Reading a minibinder interface on ribonuclease VapC

The surface this binder covers on VapC, a ribonuclease from Actinomycetota, combines a glycine-rich loop with neighbouring helices that carry both nonpolar and charged side chains. The 79-residue minibinder lays its second and third helices and its tail across it. Every structure and outcome here comes from a prediction model, and no binding was measured.

Target sequence: MGVRPRYLLDTHVLLWMLAAPSRIPAEPLAELRERRTHLFVSAASAMEVATKTRLGRLPGGEALVAGWEARLAELGVEDLPIDGAAAIAAGAMTWEHRDPFDRLLAAQALRENLTLVTVDSAVLAFPGVRTLTW

Starting binder: GKSLLEKFKEKYGKRFKKALKEFEENEDKNDKKLIAEYNKLMIDFEKDRAKLSPKDAKELRKAYEKYQSKIFDLVYDKI

Modelled complex:
């Protein structure tokens, strides 16, 4: 069987796919929407979305939090939980970048053999994780 | 009668246009009152979309995607 691409979306890319897909160029958007492609989103992103919603900084955030599972299902995205081993790996990684959400995403991508979808230059600078970007 | 999809297109066409105009004209793009009003709009929108077939729900989402995108860009922090 052919290889099924497996992508972990960072929070911004998830939000773009949900609210602003035109912000993603046509070629990567088509890749992310391929039927054979397996998309994941981390529980870290769920926490980030809920946090920004509580702080009044995410337009449409209340509807997204309330309907989280349904919106992920509609987009064809699988929720990826964080276990203790992934959290320890995130904390222990040799990486100068201190953002705990980014460290969790990178650790999960490495542990689950996922390609991290991001445009964050700090994350792209980390040589340890495979990325899809534009 | 109008179909449920047609009724929702009319209802939300007015609401999204109004919301975008309010965000565009407001000096404070992070005005908590405007964001709360928009969150209410989005809760209503998603509840109404849940009443439609999957095909019609997707069509309604796509119809207002441009408005949602513009409001998102005005408010949400960039990378």
């Amino acid at each position: 069987m052919g290889v099924r691409p497996r992508y972990l979306l960072d929070t911004h890319v998830l939000l773009w796919m949900l609210a602003a897909p035109s912000r993603i160029p046509a070629e990567p958007l088509a890749e992310l929407r391929e039927r054979r492609t397996h998309l994941f989103v981390s529980a870290a992103s769920a926490m980030e979305v809920a946090t920004k919603t509580r702080l009044g900084r995410l337009p449409g955030g209340e509807a997204l939090v309330a309907g989280w599972e349904a919106r992920l299902a509609e987009l064809g995205v699988e929720d990826l939980p964080i276990d203790g081993a992934a959290a320890i790996a995130a904390g222990a990684m040799t990486w100068e970048h201190r953002d705990p959400f980014d460290r969790l995403l990178a650790a999960q991508a490495l542990r689950e053999n996922l390609t991290l979808v991001t445009v964050d230059s700090a994350v792209l600078a980390f040589p340890g994780v495979r990325t899809l970007t534009w | 009668g109008k179909s449920l999809l047609e009724k929702f297109k009319e209802k939300y066409g007015k609401r999204f246009k109004k919301a975008l105009k309010e965000f565009e004209e407001n000096e404070d793009k992070n005005d908590k009152k405007l964001i709360a009003e928009y969150n209410k709009l989005m809760i209503d929108f998603e509840k109404d979309r849940a009443k439609l077939s999957p095909k019609d729900a997707k069509e309604l989402r796509k119809a207002y995607e441009k408005y949602q995108s513009k409001i998102f860009d005005l408010v949400y922090d960039k990378i």

Each round makes one or two swaps in the reference, meaning the best design so far. Swapped residues belong to the binder, and the partners they touch belong to the target.

Round 1. In helix 2, E46 forms a salt bridge with the target's R71, which R61 in helix 3 only grazes. What do E46->F and R61->E do?

Result: Predicted affinity falls. F46 rests against A63 and R71, and E61 takes over the salt bridge. Moving the acid may be a poor trade, though either swap could be responsible.

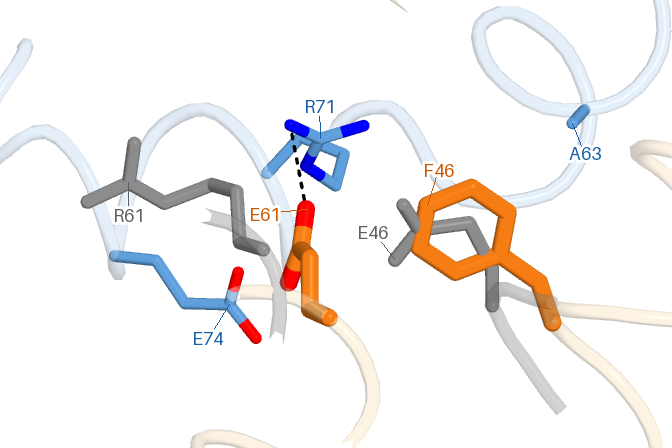
E46->F and R61->E near target A63, R71 and E74, with old side chains gray, new ones orange and target residues blue. The close-ups each come from a single predicted structure, whose polar contacts are dashed; only those that persist from model to model count as bonds in the text.

Round 2. D73, in helix 3, pairs with the target's R23. What if D73->E lengthens this acid while E46->I removes the bridge to R71?

Result: The design is far less likely to bind, by the model. It cannot be placed reliably, so contacts offer no explanation.

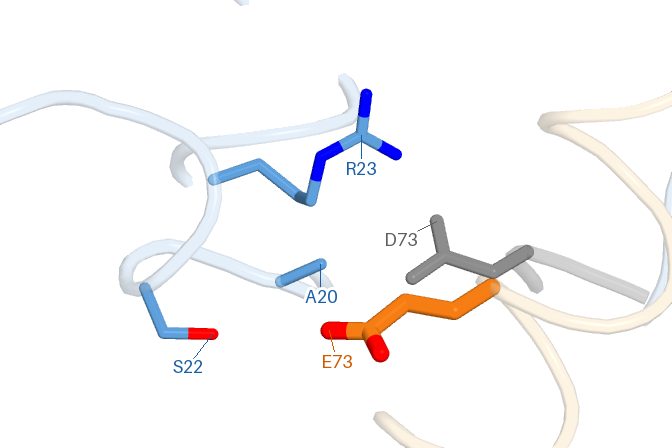
D73->E beside target A20, S22 and R23.

Round 3. I43 in helix 2 lies against target E62 and A63, and F72 in helix 3 covers L15, W16 and A19. How do I43->H and F72->V fare?

Result: Predicted affinity falls sharply, and the pose is uncertain. Histidine is more polar and valine much smaller, so either could weaken nonpolar packing.

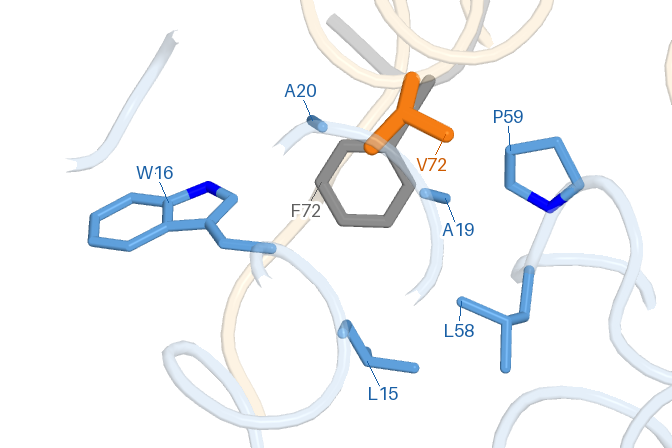
F72->V among target L15, W16, A19, A20, L58 and P59.

Round 4. R49, in helix 2, bridges to target E74 but sits near the like charge of R71. Is R49->Q a good exchange?

Result: It is predicted to be deleterious. No dependable pose emerges, but the attraction to E74 plausibly outweighs the repulsion.

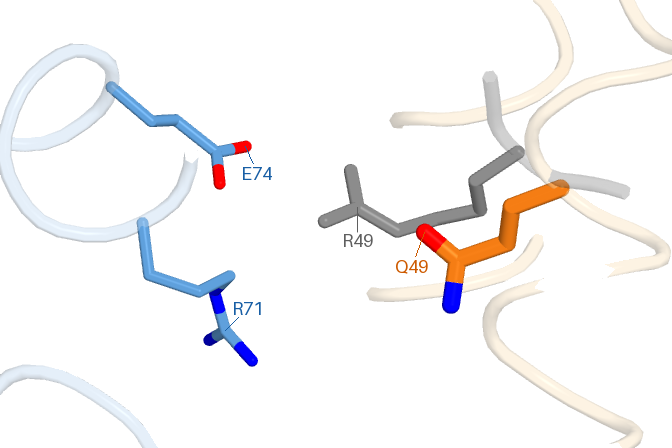
R49->Q near target R71 and E74.

Round 5. What happens when D73->N removes the charge that pairs with target R23?

Result: Predicted affinity rises, and this becomes the reference. N73 hydrogen-bonds to R23, binder S69 bonds to the backbone of A19, and binder F72 reaches A20. The neutral amide may let the helix seat better, despite contacts lost by binder E65 and Y76.

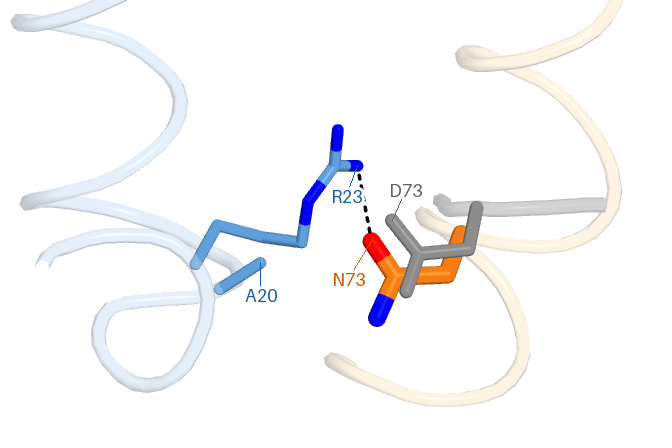
D73->N beside target A20 and R23.

Round 6. K32, in helix 2, brushes target L55 and G56, while R49 still pairs with E74. What follows from K32->H and R49->E?

Result: The pair is predicted to bind far worse. H32 only skims G56, and E49 finds no lasting partner. Losing the E74 bridge is a likely contributor, consistent with round 4.

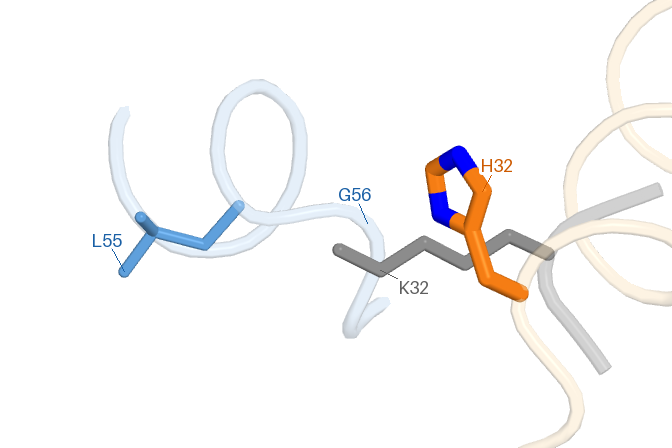
K32->H near target L55 and G56.

Round 7. N73 hydrogen-bonds to target R23. How does N73->Y do alongside R49->Q, which uncharges the partner of E74?

Result: The design underperforms badly in silico. Y73 leans on R23 without the hydrogen bond, and Q49 makes no consistent contact. New bonds from binder Y76 and D77 apparently cannot compensate.

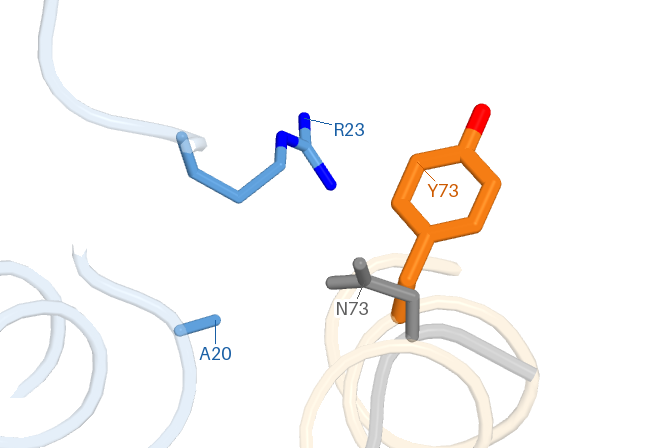
N73->Y beside target A20 and R23.

Round 8. F72 now touches target L15, A19, A20 and P59. Can F72->H put a different ring to the same use?

Result: Predicted affinity drops steeply. H72 keeps A19 and A20 but loses L15 and P59, suggesting that this hydrophobic patch needs a larger, less polar ring.

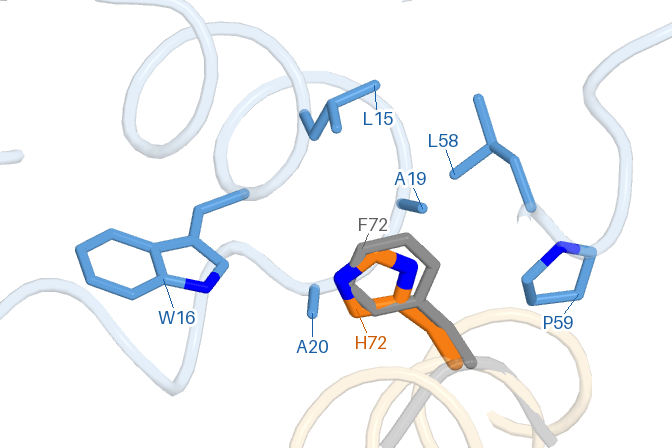
F72->H among target L15, W16, A19, A20, L58 and P59.

Round 9. What does I43->E do at the contact with target E62 and A63?

Result: The swap is predicted to be strongly deleterious. The model settles on no clear pose, but an acid beside E62 would be expected to repel it.

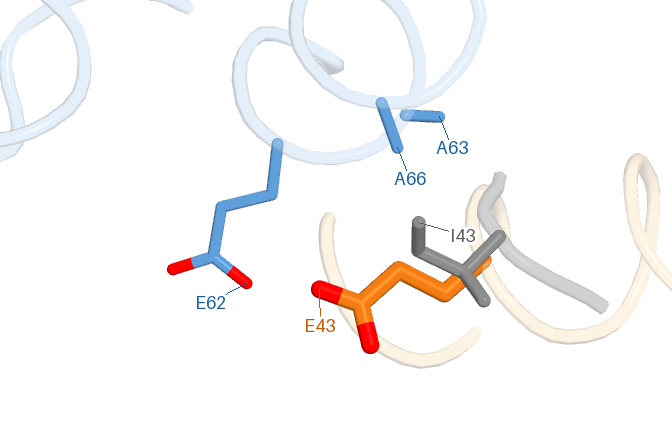
I43->E near target E62, A63 and A66.

Round 10. V75, in helix 3, touches target P59, while the terminal I79 has no stable partner in the reference. What about V75->A with I79->Q?

Result: The pair outperforms in silico, and both swaps carry forward. A75 keeps P59, and Q79 grazes H12 and K52. Binder K32, I35 and Y76 gain contacts with L55, R57 and P59, respectively. A closer fit to the target loop may explain this, but neither swap is tested alone.

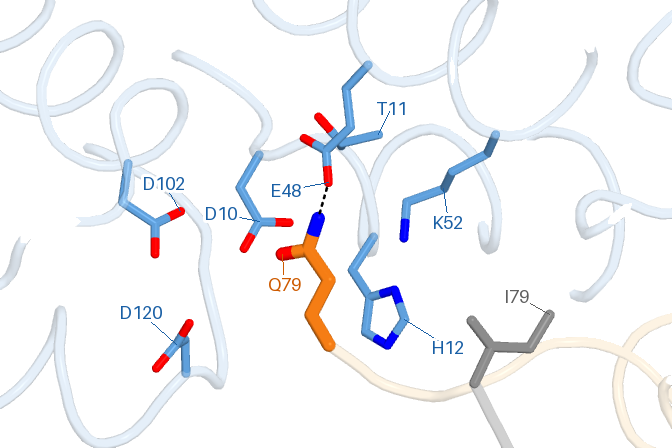
I79->Q near target H12, E48 and K52, with the old binder laid onto the new pose.

Round 11. E46 now only brushes target A63 and R71, and N73 still bonds to R23. Where do E46->I and N73->S lead?

Result: The design is much less likely to bind, by the model. I46 just reaches A63, and S73 scarcely meets R23. Serine may be too short, and losing the acid near R71 may also matter.

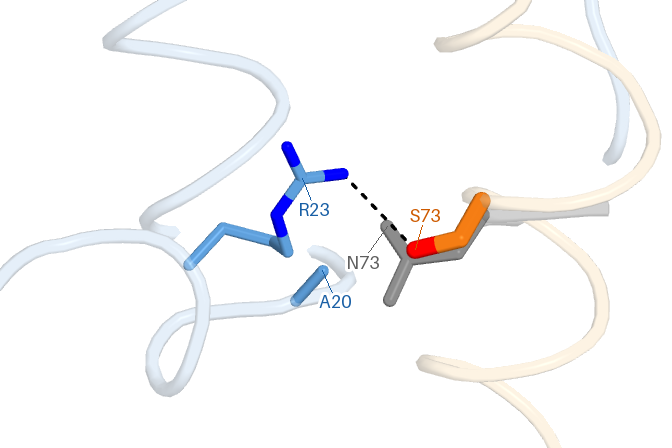
N73->S beside target A20 and R23.

Round 12. I43 sits against target E62 and A63, and E65 in helix 3 skims A19 and P21. What if both turn positive, through I43->R and E65->K?

Result: Predicted affinity falls a long way. R43 bridges to E62 but leaves A63, and K65 has no regular contact. Binder R61 replaces R49 at E74. The new charge pairs seem not to repay what is lost.

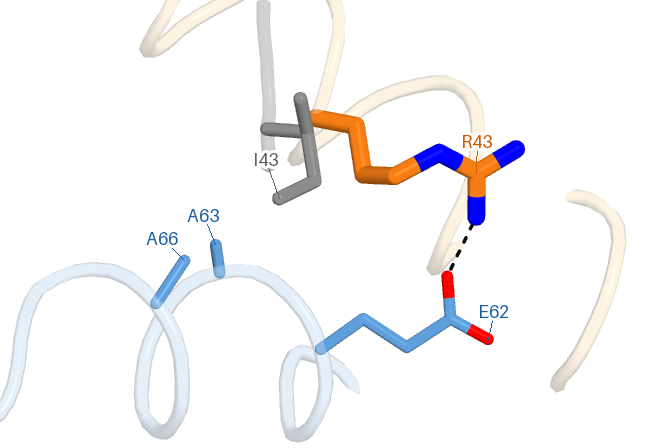
I43->R near target E62, A63 and A66.

Round 13. F72 covers target L15, A19 and P59. Does adding a hydroxyl with F72->Y matter?

Result: The swap is predicted to be neutral, and the reference stays. Y72 keeps those contacts and adds W16 and A20, while binder Y76 loses a hydrogen bond to H12. A six-membered aromatic ring appears to be what counts.

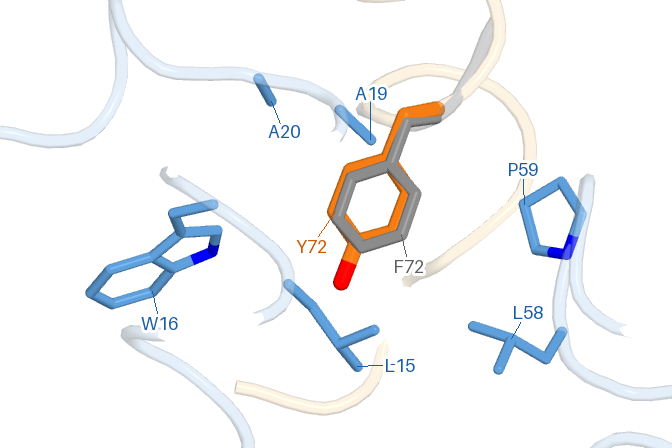
F72->Y among target L15, W16, A19, A20, L58 and P59.

Round 14. I43 contacts target E62 and A63, whereas R61 hardly reaches R71. How do I43->L and R61->G compare?

Result: Predicted affinity is about unchanged, and neither swap is kept. L43 holds the same partners and G61 holds none, suggesting that leucine can stand in for isoleucine and that R61 adds little.

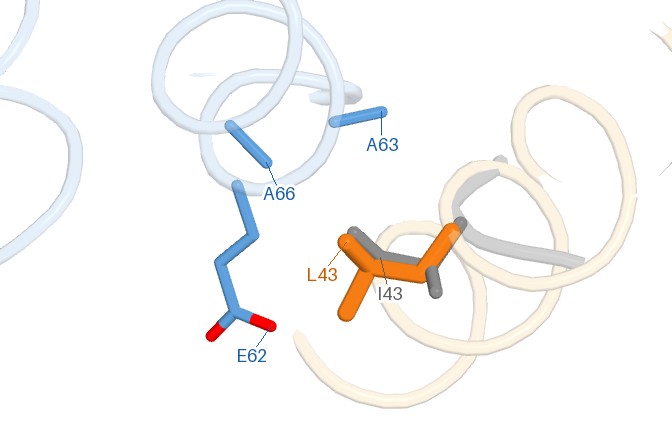
I43->L near target E62, A63 and A66.

Round 15. K78, in the tail, rests on target H12. What does K78->D do together with I43->L at the E62 and A63 contact?

Result: The design is predicted to bind better and becomes the reference. L43 preserves its contacts, while D78 gains a salt bridge to R23 and a backbone hydrogen bond with H12. The acid is the likelier cause, though it is never tested alone.

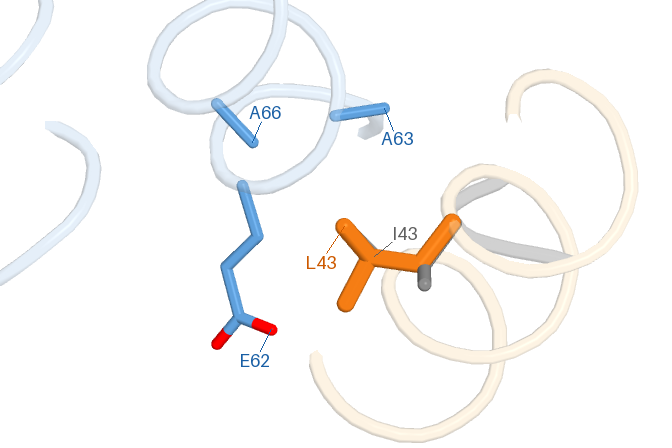
I43->L beside target E62, A63 and A66.

Round 16. L43 meets target E62 and A63, and D78 engages H12 and R23. What happens with the aromatic swaps L43->W and D78->Y?

Result: The pair underperforms in silico. W43 trades A63 for A66, and Y78 lies against H12 and W16 without the salt bridge or hydrogen bond. Extra bulk seems not to replace those interactions.

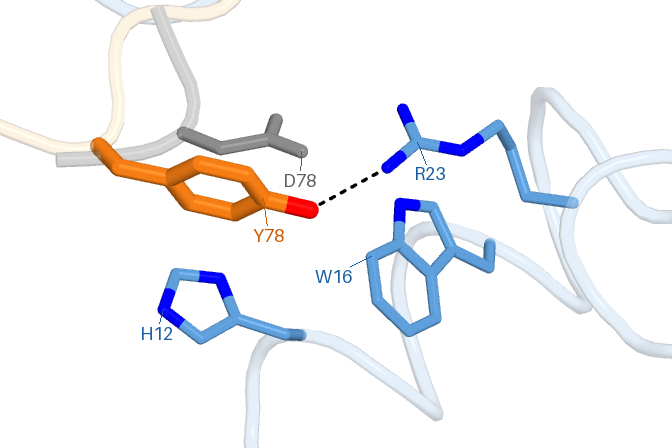
D78->Y near target H12, W16 and R23.

The best design overall comes from round 15 and carries I43->L, D73->N, V75->A, K78->D and I79->Q. It is predicted to bind far better than the start, with a confidently modelled interface.

Final binder: GKSLLEKFKEKYGKRFKKALKEFEENEDKNDKKLIAEYNKLMLDFEKDRAKLSPKDAKELRKAYEKYQSKIFNLAYDDQ

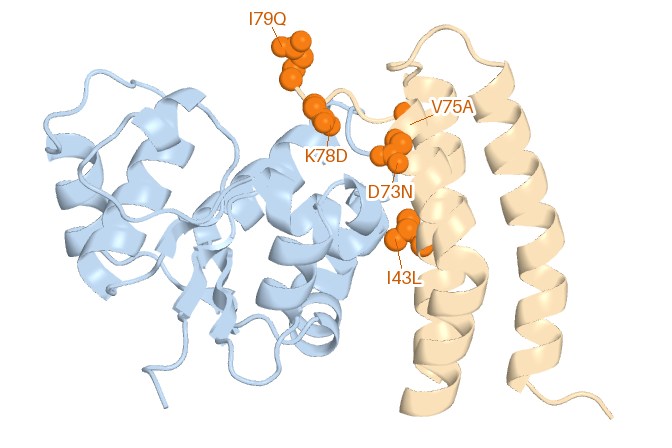
The final complex, with the target pale blue, the binder pale orange and side chains that differ from the start as orange spheres.

The predictions favor phenylalanine or tyrosine at binder position 72, over the target's L15, A19 and P59, and isoleucine or leucine at 43, against E62 and A63. They favor a neutral amide at 73 facing R23, probably helped by an acid at 78. R49 is worth keeping for target E74, and E46, less certainly, for R71. A small residue at 75 fits against P59.

Binder I35, Y38, N39 and M42 line the target loop, with N39 bonding to its backbone, and Y76 reaches H12, L15 and K52. These are never swapped, so their importance rests on the modelled contacts alone.

The model argues against histidine at 72, an acid at 43 and removing the positive charge at 49. Valine at 72, histidine, arginine or tryptophan at 43, and nonpolar residues at 46 also look unfavorable, although each appears only alongside another swap.